# Changing a nanobody against a DUF427 domain-containing protein

The target is a DUF427 domain-containing protein: MTKTGKARAVVKGTTVAEATEWEEVEGNVYFPPSSVRAEVLEKAELTTFCPWKGTASYYTLKVGDEKLENAAWYYPTPKDAAKEIKDHVAFYKSKVTVTVEVYQVSQEECK

The starting nanobody, numbered sequentially along its chain, is: QVQLQESGGGLVQAGGSLRLSCAASGNISSIDSMGWYRQAPGKEREFVAGIRGGSTDYADSVKGRFTISRDNAKNTVYLQMNSLKPEDTAVYYCAAFIEGIHRQYWGQGTQVTVSS

In silico complex, binder last:
């Protein structure tokens, strides 16, 4: 589900992602790839399988002296049901501080 | 924690049928999707079929021959395998996925052997 507002991912006081539009799936924030600082991302070898979204690939985050292994995932070749999050980056909240402020300037039409 | 237990594997002649079952227990209310993967000797584990809500998906190699279904009352997912071929020989694994914590869970696998 597409959200608007301010979403931010922070590692030890350093912002590594910030978006005004993002996707949410079951409480996970999927940051558009353009909203993530590419220089902190290091592709990792880990993959995991979701029977519905497909195969996730992983990033290790390198931020200053911090190295957070396998701290983020993305779907480079998602199944059709998950194509709206292709290449979007999500972070494990145990490793990365993720905050959202959802803008409610106007009510969703029909509600 | 989610536990998955497969059953129903075995030896069958080409052209035959088998039905695999996967019973889920533990924190089953959090499961978002379930499915079946298989791994033949010397090959990587590959997707076979998935189910989420009322929707299903299949690998091209099994479309029209395999059917995935779910019995919510029994927390069990099934794979009906018809028109089996020797190339379907593999260990079949049940998988479950919980999106909120981004975690995959696997059963221990059940062997399916299709003789020519």

All structures and binding effects described here are computed, not measured.

## Phe97Gln

Changing Phe97 to glutamine in the binder's CDR3 loop is expected to reduce affinity greatly. The phenylalanine rests against target Cys50, whereas glutamine yields no reliable model of the complex. A flexible, polar amide probably substitutes poorly for the nonpolar ring. Phe97 stays.

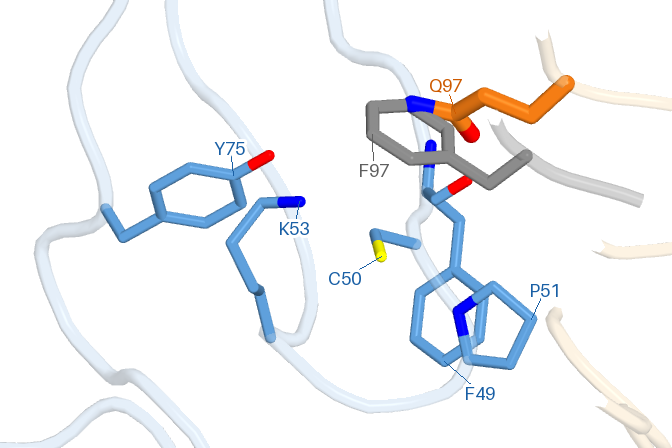
Phe97Gln near target Phe49, Cys50 and Pro51, with the old side chain gray, the new one orange and target residues blue. Here and below, any dashes link polar atoms that lie close in one sampled model; a bond that most other predictions lack is treated as absent in the text.

## Ala95Glu

Ala95Glu, at the base of CDR3, scores far below the starting design. Alanine only grazes target Pro51, and with glutamate the nanobody cannot be placed confidently. There may be too little room, or too little water, for a longer, charged side chain. Alanine is kept.

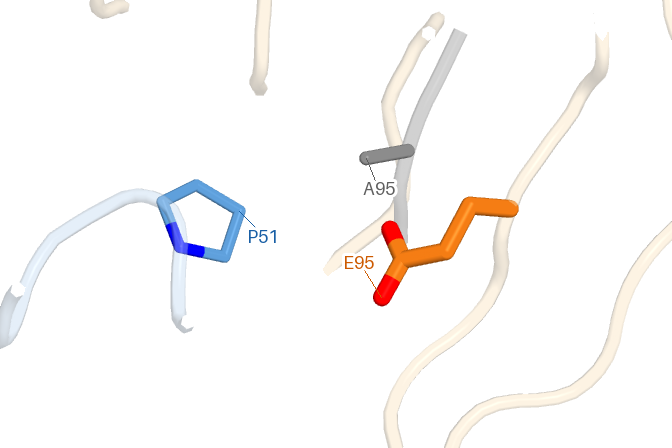
Ala95Glu beside target Pro51.

## Arg52Lys

With Arg52Lys in CDR2, predicted affinity increases. Both side chains lie against target Trp52, but lysine adds a salt bridge to target Glu26, which may outweigh its approach to the like-charged target Lys53. Elsewhere, binder Phe97 gains contact with target Phe49, while binder Glu99 loses its packing on target Val25 and hydrogen bond to Tyr30. This candidate becomes the best design so far.

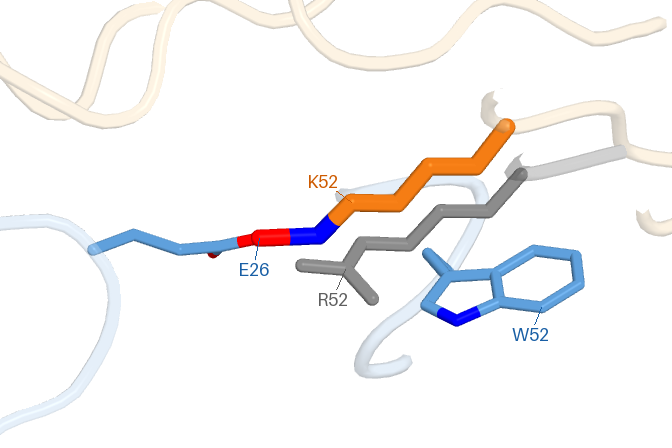
Arg52Lys with target Glu26 and Trp52.

## Arg103Phe

The CDR3 change Arg103Phe comes out far behind in the prediction and is dropped. Arginine has no lasting contact with the target, yet replacing it leaves the binding mode uncertain. The contacts do not explain this; an effect on loop shape is one possibility.

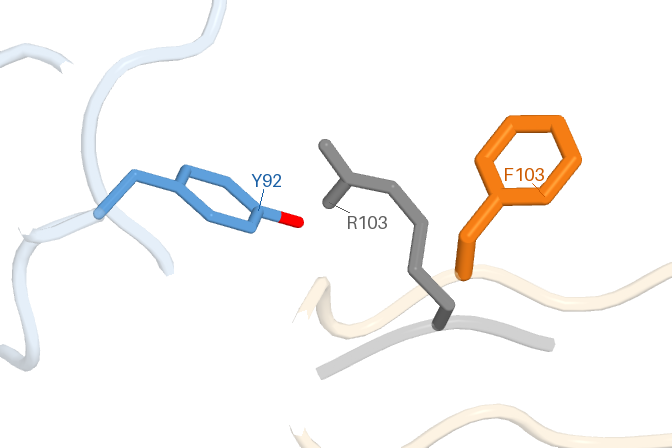
Arg103Phe with target Tyr92.

## Phe97Leu and Arg103Lys

Together, Phe97Leu and Arg103Lys in CDR3 are far inferior by the score, and neither is kept. In the best design so far, Phe97 covers target Phe49, Cys50 and Pro51, while Arg103 has no regular partner. The candidate gives no dependable complex, and this pair alone cannot tell us which change is responsible.

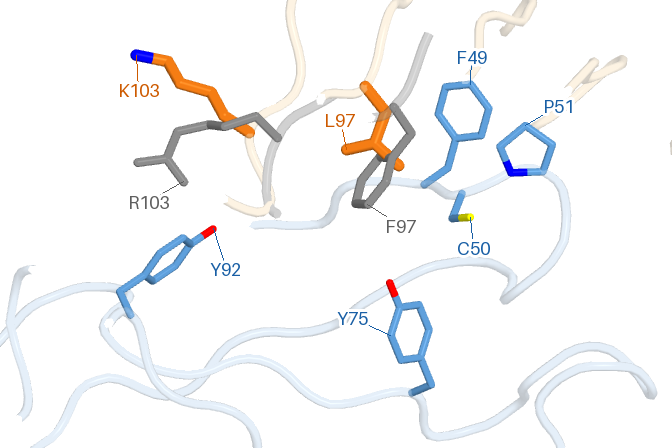
Phe97Leu and Arg103Lys with target Phe49, Cys50, Pro51, Tyr75 and Tyr92.

## Phe97Leu

On its own, Phe97Leu also scores far below the best design so far. Again no convincing complex emerges, so this change suffices to explain the previous result. Leucine is hydrophobic, which suggests that target Phe49, Cys50 and Pro51 also call for the size or flat shape of a ring. Phe97 remains.

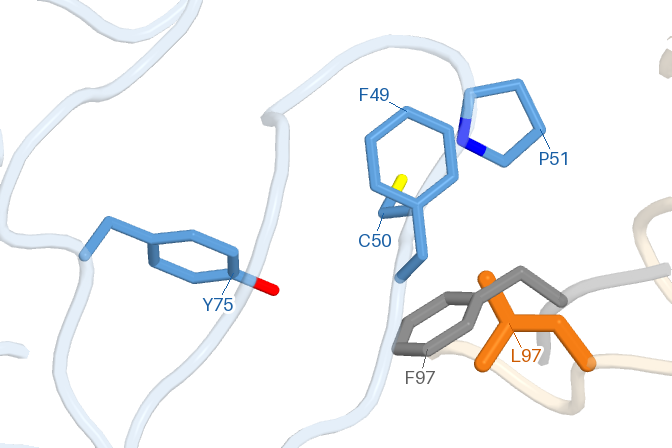
Phe97Leu near target Phe49, Cys50, Pro51 and Tyr75.

## Gly100Ser

Gly100Ser in CDR3 is expected to enhance affinity and is carried forward. Like glycine, serine only brushes target Glu26 and Asn28. The difference appears at binder His102, which gains hydrogen bonds to target Tyr75 and Tyr92. Serine allows less backbone freedom than glycine and may steady the loop in a shape that positions the histidine better.

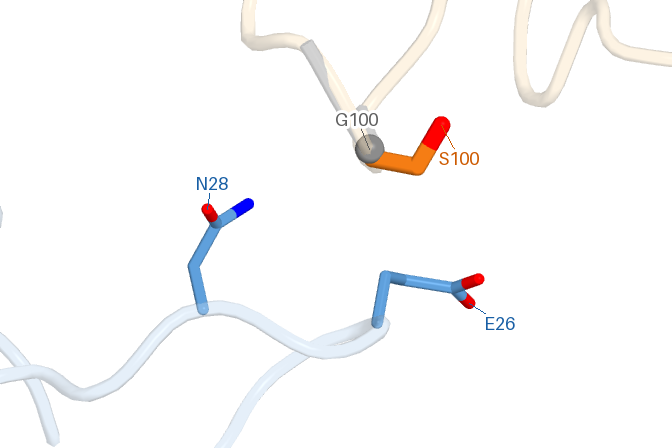
Gly100Ser beside target Glu26 and Asn28.

## Ile101Val

Predicted affinity is essentially unchanged by Ile101Val in CDR3. Either residue makes only glancing contact with target Tyr92, so isoleucine's extra carbon seems to contribute little. The best design so far retains isoleucine.

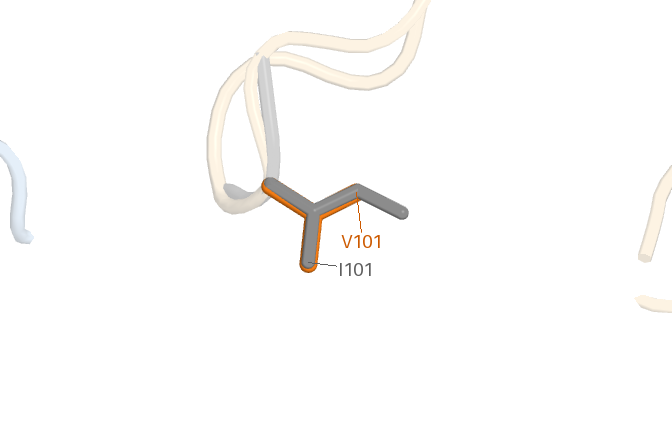
Ile101Val, with no target residue close enough to be drawn.

## Ser55Thr

Ser55Thr in CDR2 scores below the best design so far and is set aside. Both residues sit against target Trp52, so the contacts offer no clear reason. Threonine's added methyl group may fit this loop position less comfortably.

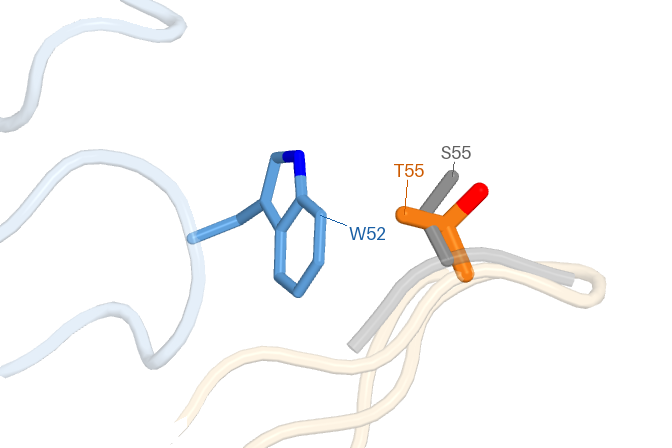
Ser55Thr next to target Trp52.

## Asp32Asn and Phe97Gly

Combining Asp32Asn in CDR1 with Phe97Gly in CDR3 sharply decreases predicted affinity. Asparagine removes a negative charge near target Glu26, which it hardly touches. Glycine gives up the packing against target Phe49, Cys50 and Pro51, and binder His102 loses its recently gained hydrogen bonds. Earlier results make the missing ring the likelier cause, though neither change is isolated here. Both are discarded.

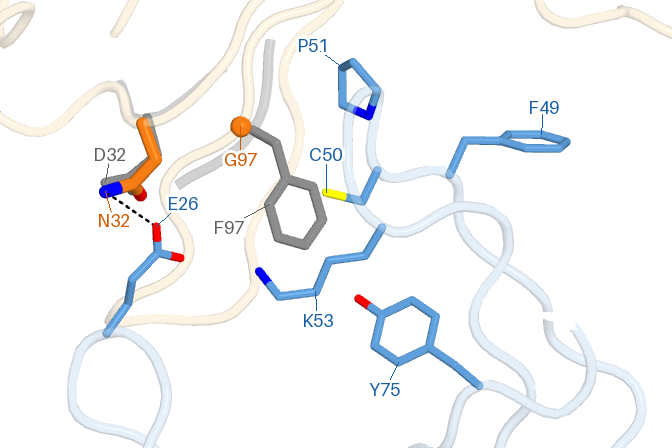
Asp32Asn and Phe97Gly with target Glu26, Phe49, Cys50 and Pro51.

## Asp32Tyr and Ile101Val

Asp32Tyr in CDR1, paired with Ile101Val in CDR3, comes out ahead in the prediction. Aspartate holds a negative charge near target Glu26, whereas the neutral tyrosine spreads across target Val25, Glu26, Cys50, Trp52 and Lys53. Binder Glu99 gains packing on target Val25 and hydrogen bonds to Asn28 and Tyr30, although binder Phe97 loses contact with target Pro51.

Valine still only skims target Tyr92 and makes little difference alone. The gain therefore probably comes from tyrosine replacing repulsion with packing. Both changes are carried forward.

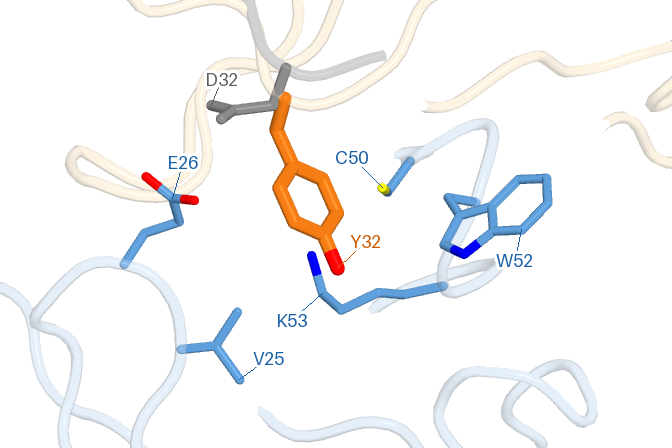
Asp32Tyr among target Val25, Glu26, Cys50, Trp52 and Lys53.

## Met34Arg and His102Trp

The candidate carrying Met34Arg in CDR1 and His102Trp in CDR3 is far inferior by the score. Methionine scarcely reaches target Pro51, but histidine hydrogen-bonds to target Tyr58, Trp73, Tyr75 and Tyr92. With both replaced, no reliable complex is found. Bulky tryptophan may break that network, or arginine may disturb the nanobody's fold; the effects cannot be separated. Neither change is kept.

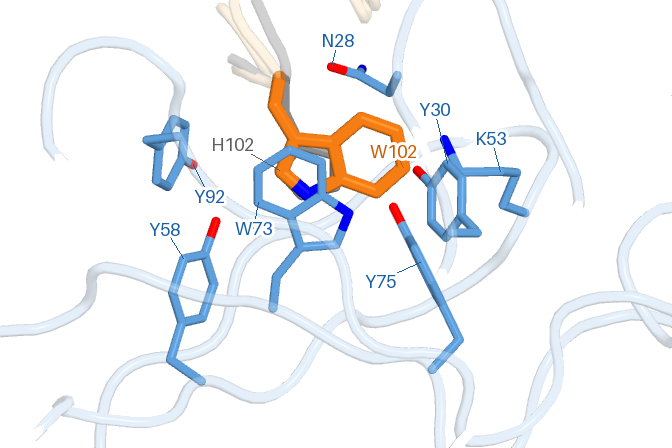
His102Trp laid onto the earlier design's pose, near target Tyr58, Trp73, Tyr75 and Tyr92.

## Lys52Leu

Lys52Leu in CDR2 is expected to reduce affinity greatly. In the best design so far, lysine leans on target Trp52 but no longer shows its salt bridge. Leucine leaves the nanobody's placement unresolved. Since arginine also supports a complex, a long, positive side chain may matter near target Glu26 even without a persistent bridge. Lysine stays.

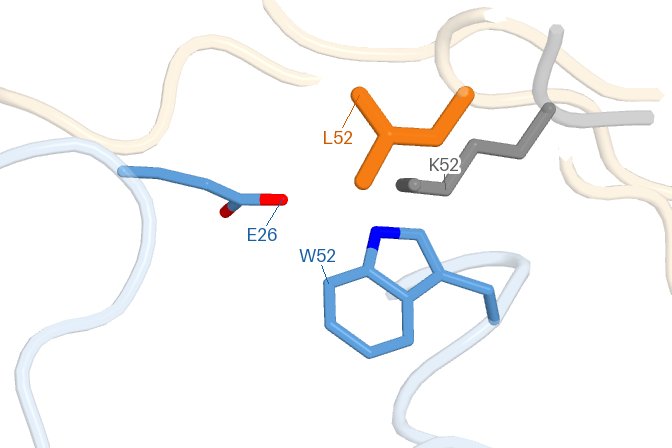
Lys52Leu with target Glu26 and Trp52.

## Glu99Arg

Predicted affinity decreases steeply with Glu99Arg in CDR3. Glutamate forms a salt bridge with target Lys53, hydrogen-bonds to Asn28 and Tyr30, and lies against Val25 and Glu26. Arginine gives no trustworthy complex, plausibly because it brings both bulk and a positive charge toward that lysine. The change is dropped.

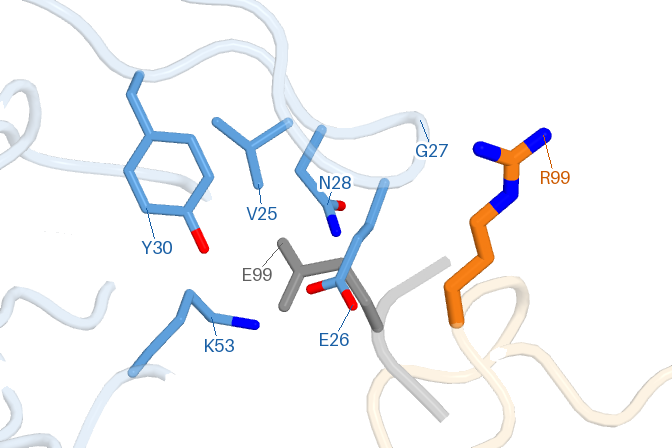
Glu99Arg among target Val25, Glu26, Asn28, Tyr30 and Lys53.

## Glu99Asp

At the same position, Glu99Asp scores far below the best design so far. The negative charge is preserved, yet the binding mode again becomes uncertain. Aspartate is one carbon shorter and probably cannot reach target Asn28, Tyr30 and Lys53 together. Length appears to matter alongside charge, and glutamate is retained.

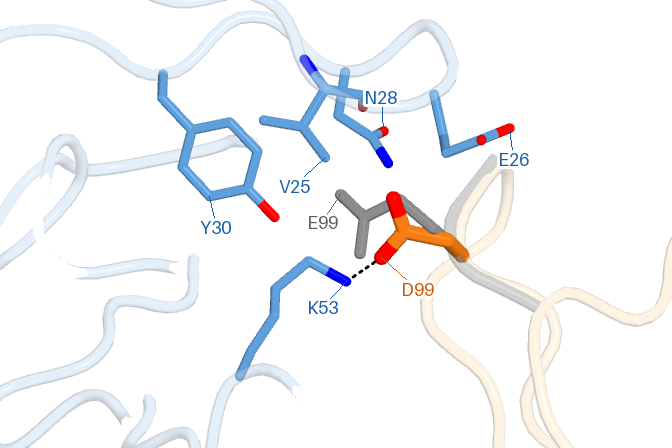
Glu99Asp among target Val25, Glu26, Asn28, Tyr30 and Lys53.

## Ser33Asn

Ser33Asn in CDR1 comes out far behind in the prediction. Serine fits against target Pro51, whereas asparagine only grazes Cys50, Pro51 and Trp52. Neighboring binder Tyr32 loses its packing on target Val25, Glu26 and Cys50, suggesting that the larger residue shifts the loop. Binder Lys52 regains its bridge to target Glu26, but also nears target Lys53, while binder Glu99 nears the like-charged Glu26. Serine stays.

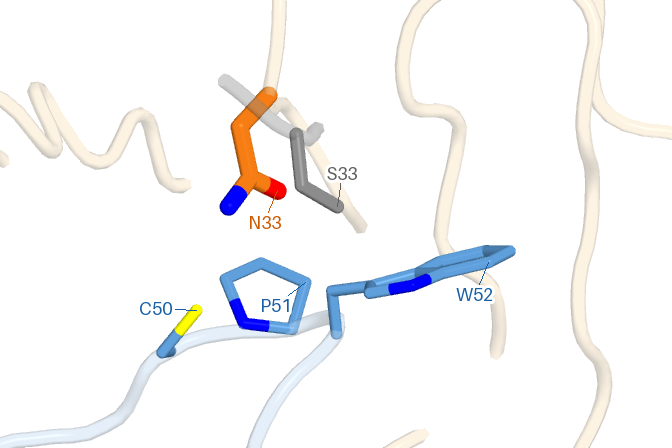
Ser33Asn beside target Cys50, Pro51 and Trp52.

## Ser100Asp

By the score, Ser100Asp in CDR3 is far inferior, and it is not kept. Contact with target Glu26 and Asn28 remains marginal, but binder Glu99 stops packing on target Tyr30. Binder His102 loses hydrogen bonds to target Tyr75 and Tyr92, resting against Tyr75 instead. A negative charge near target Glu26 may push the loop out of alignment.

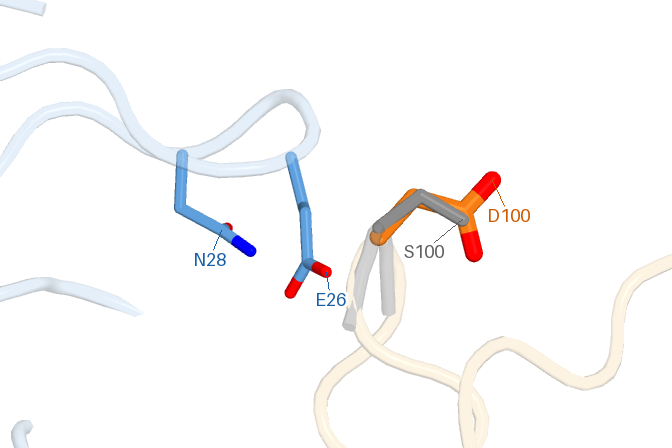
Ser100Asp near target Glu26 and Asn28.

## Ser100Pro

With Ser100Pro, predicted affinity decreases greatly. Proline engages the target more than serine does, touching Gly27 and forming a backbone hydrogen bond to Asn28. However, binder Tyr32 loses contact with target Val25, Trp52 and Lys53, and binder Glu99 approaches the like-charged target Glu26. Proline's rigid backbone may gain local contacts at the expense of the wider fit. Serine is retained.

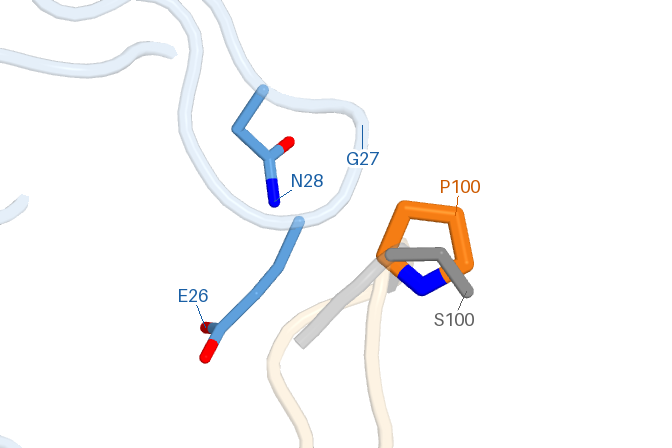
Ser100Pro with target Glu26, Gly27 and Asn28.

## The final design

The best design overall carries Asp32Tyr, Arg52Lys, Gly100Ser and Ile101Val. It scores far above the starting nanobody, and its interface is predicted with confidence.

Its sequence is: QVQLQESGGGLVQAGGSLRLSCAASGNISSIYSMGWYRQAPGKEREFVAGIKGGSTDYADSVKGRFTISRDNAKNTVYLQMNSLKPEDTAVYYCAAFIESVHRQYWGQGTQVTVSS

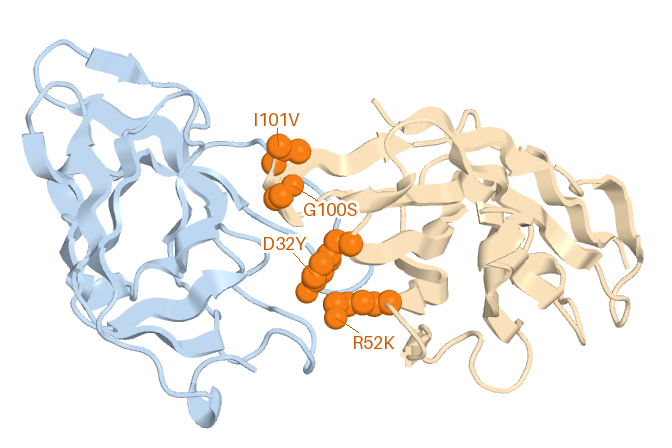
The final complex, with the target pale blue, the binder pale orange and side chains that differ from the start as orange spheres.

## What this target wants from a binder

The predictions favor aromatic side chains around the target loop from Phe49 to Trp52. Binder Tyr32 and Phe97 supply them, together with framework Tyr37, Phe47 and Trp106. Binder Asp57 adds a salt bridge to target Lys79, and binder Gln104 hydrogen-bonds to the backbone of target Phe49. These last two and the framework residues are never varied, so their roles rest on modelled contacts alone.

In CDR3, the predictions favor glutamate at 99, with the charge and reach to meet target Lys53, Asn28 and Tyr30. Histidine at 102 suits the hydrogen-bonding groups of the target's aromatic cluster, although it is never changed alone. Supporting positions fare best with lysine at 52 and small serines at 33, 55 and 100, while 101 accepts isoleucine or valine.

The predictions disfavor removing the ring at binder position 97, shortening the side chain or reversing the charge at 99, and placing an acidic residue at 95 or 100. They also disfavor proline at 100, leucine at 52 and phenylalanine at 103. Even a residue with little or no target contact may help hold the rest of the interface in place.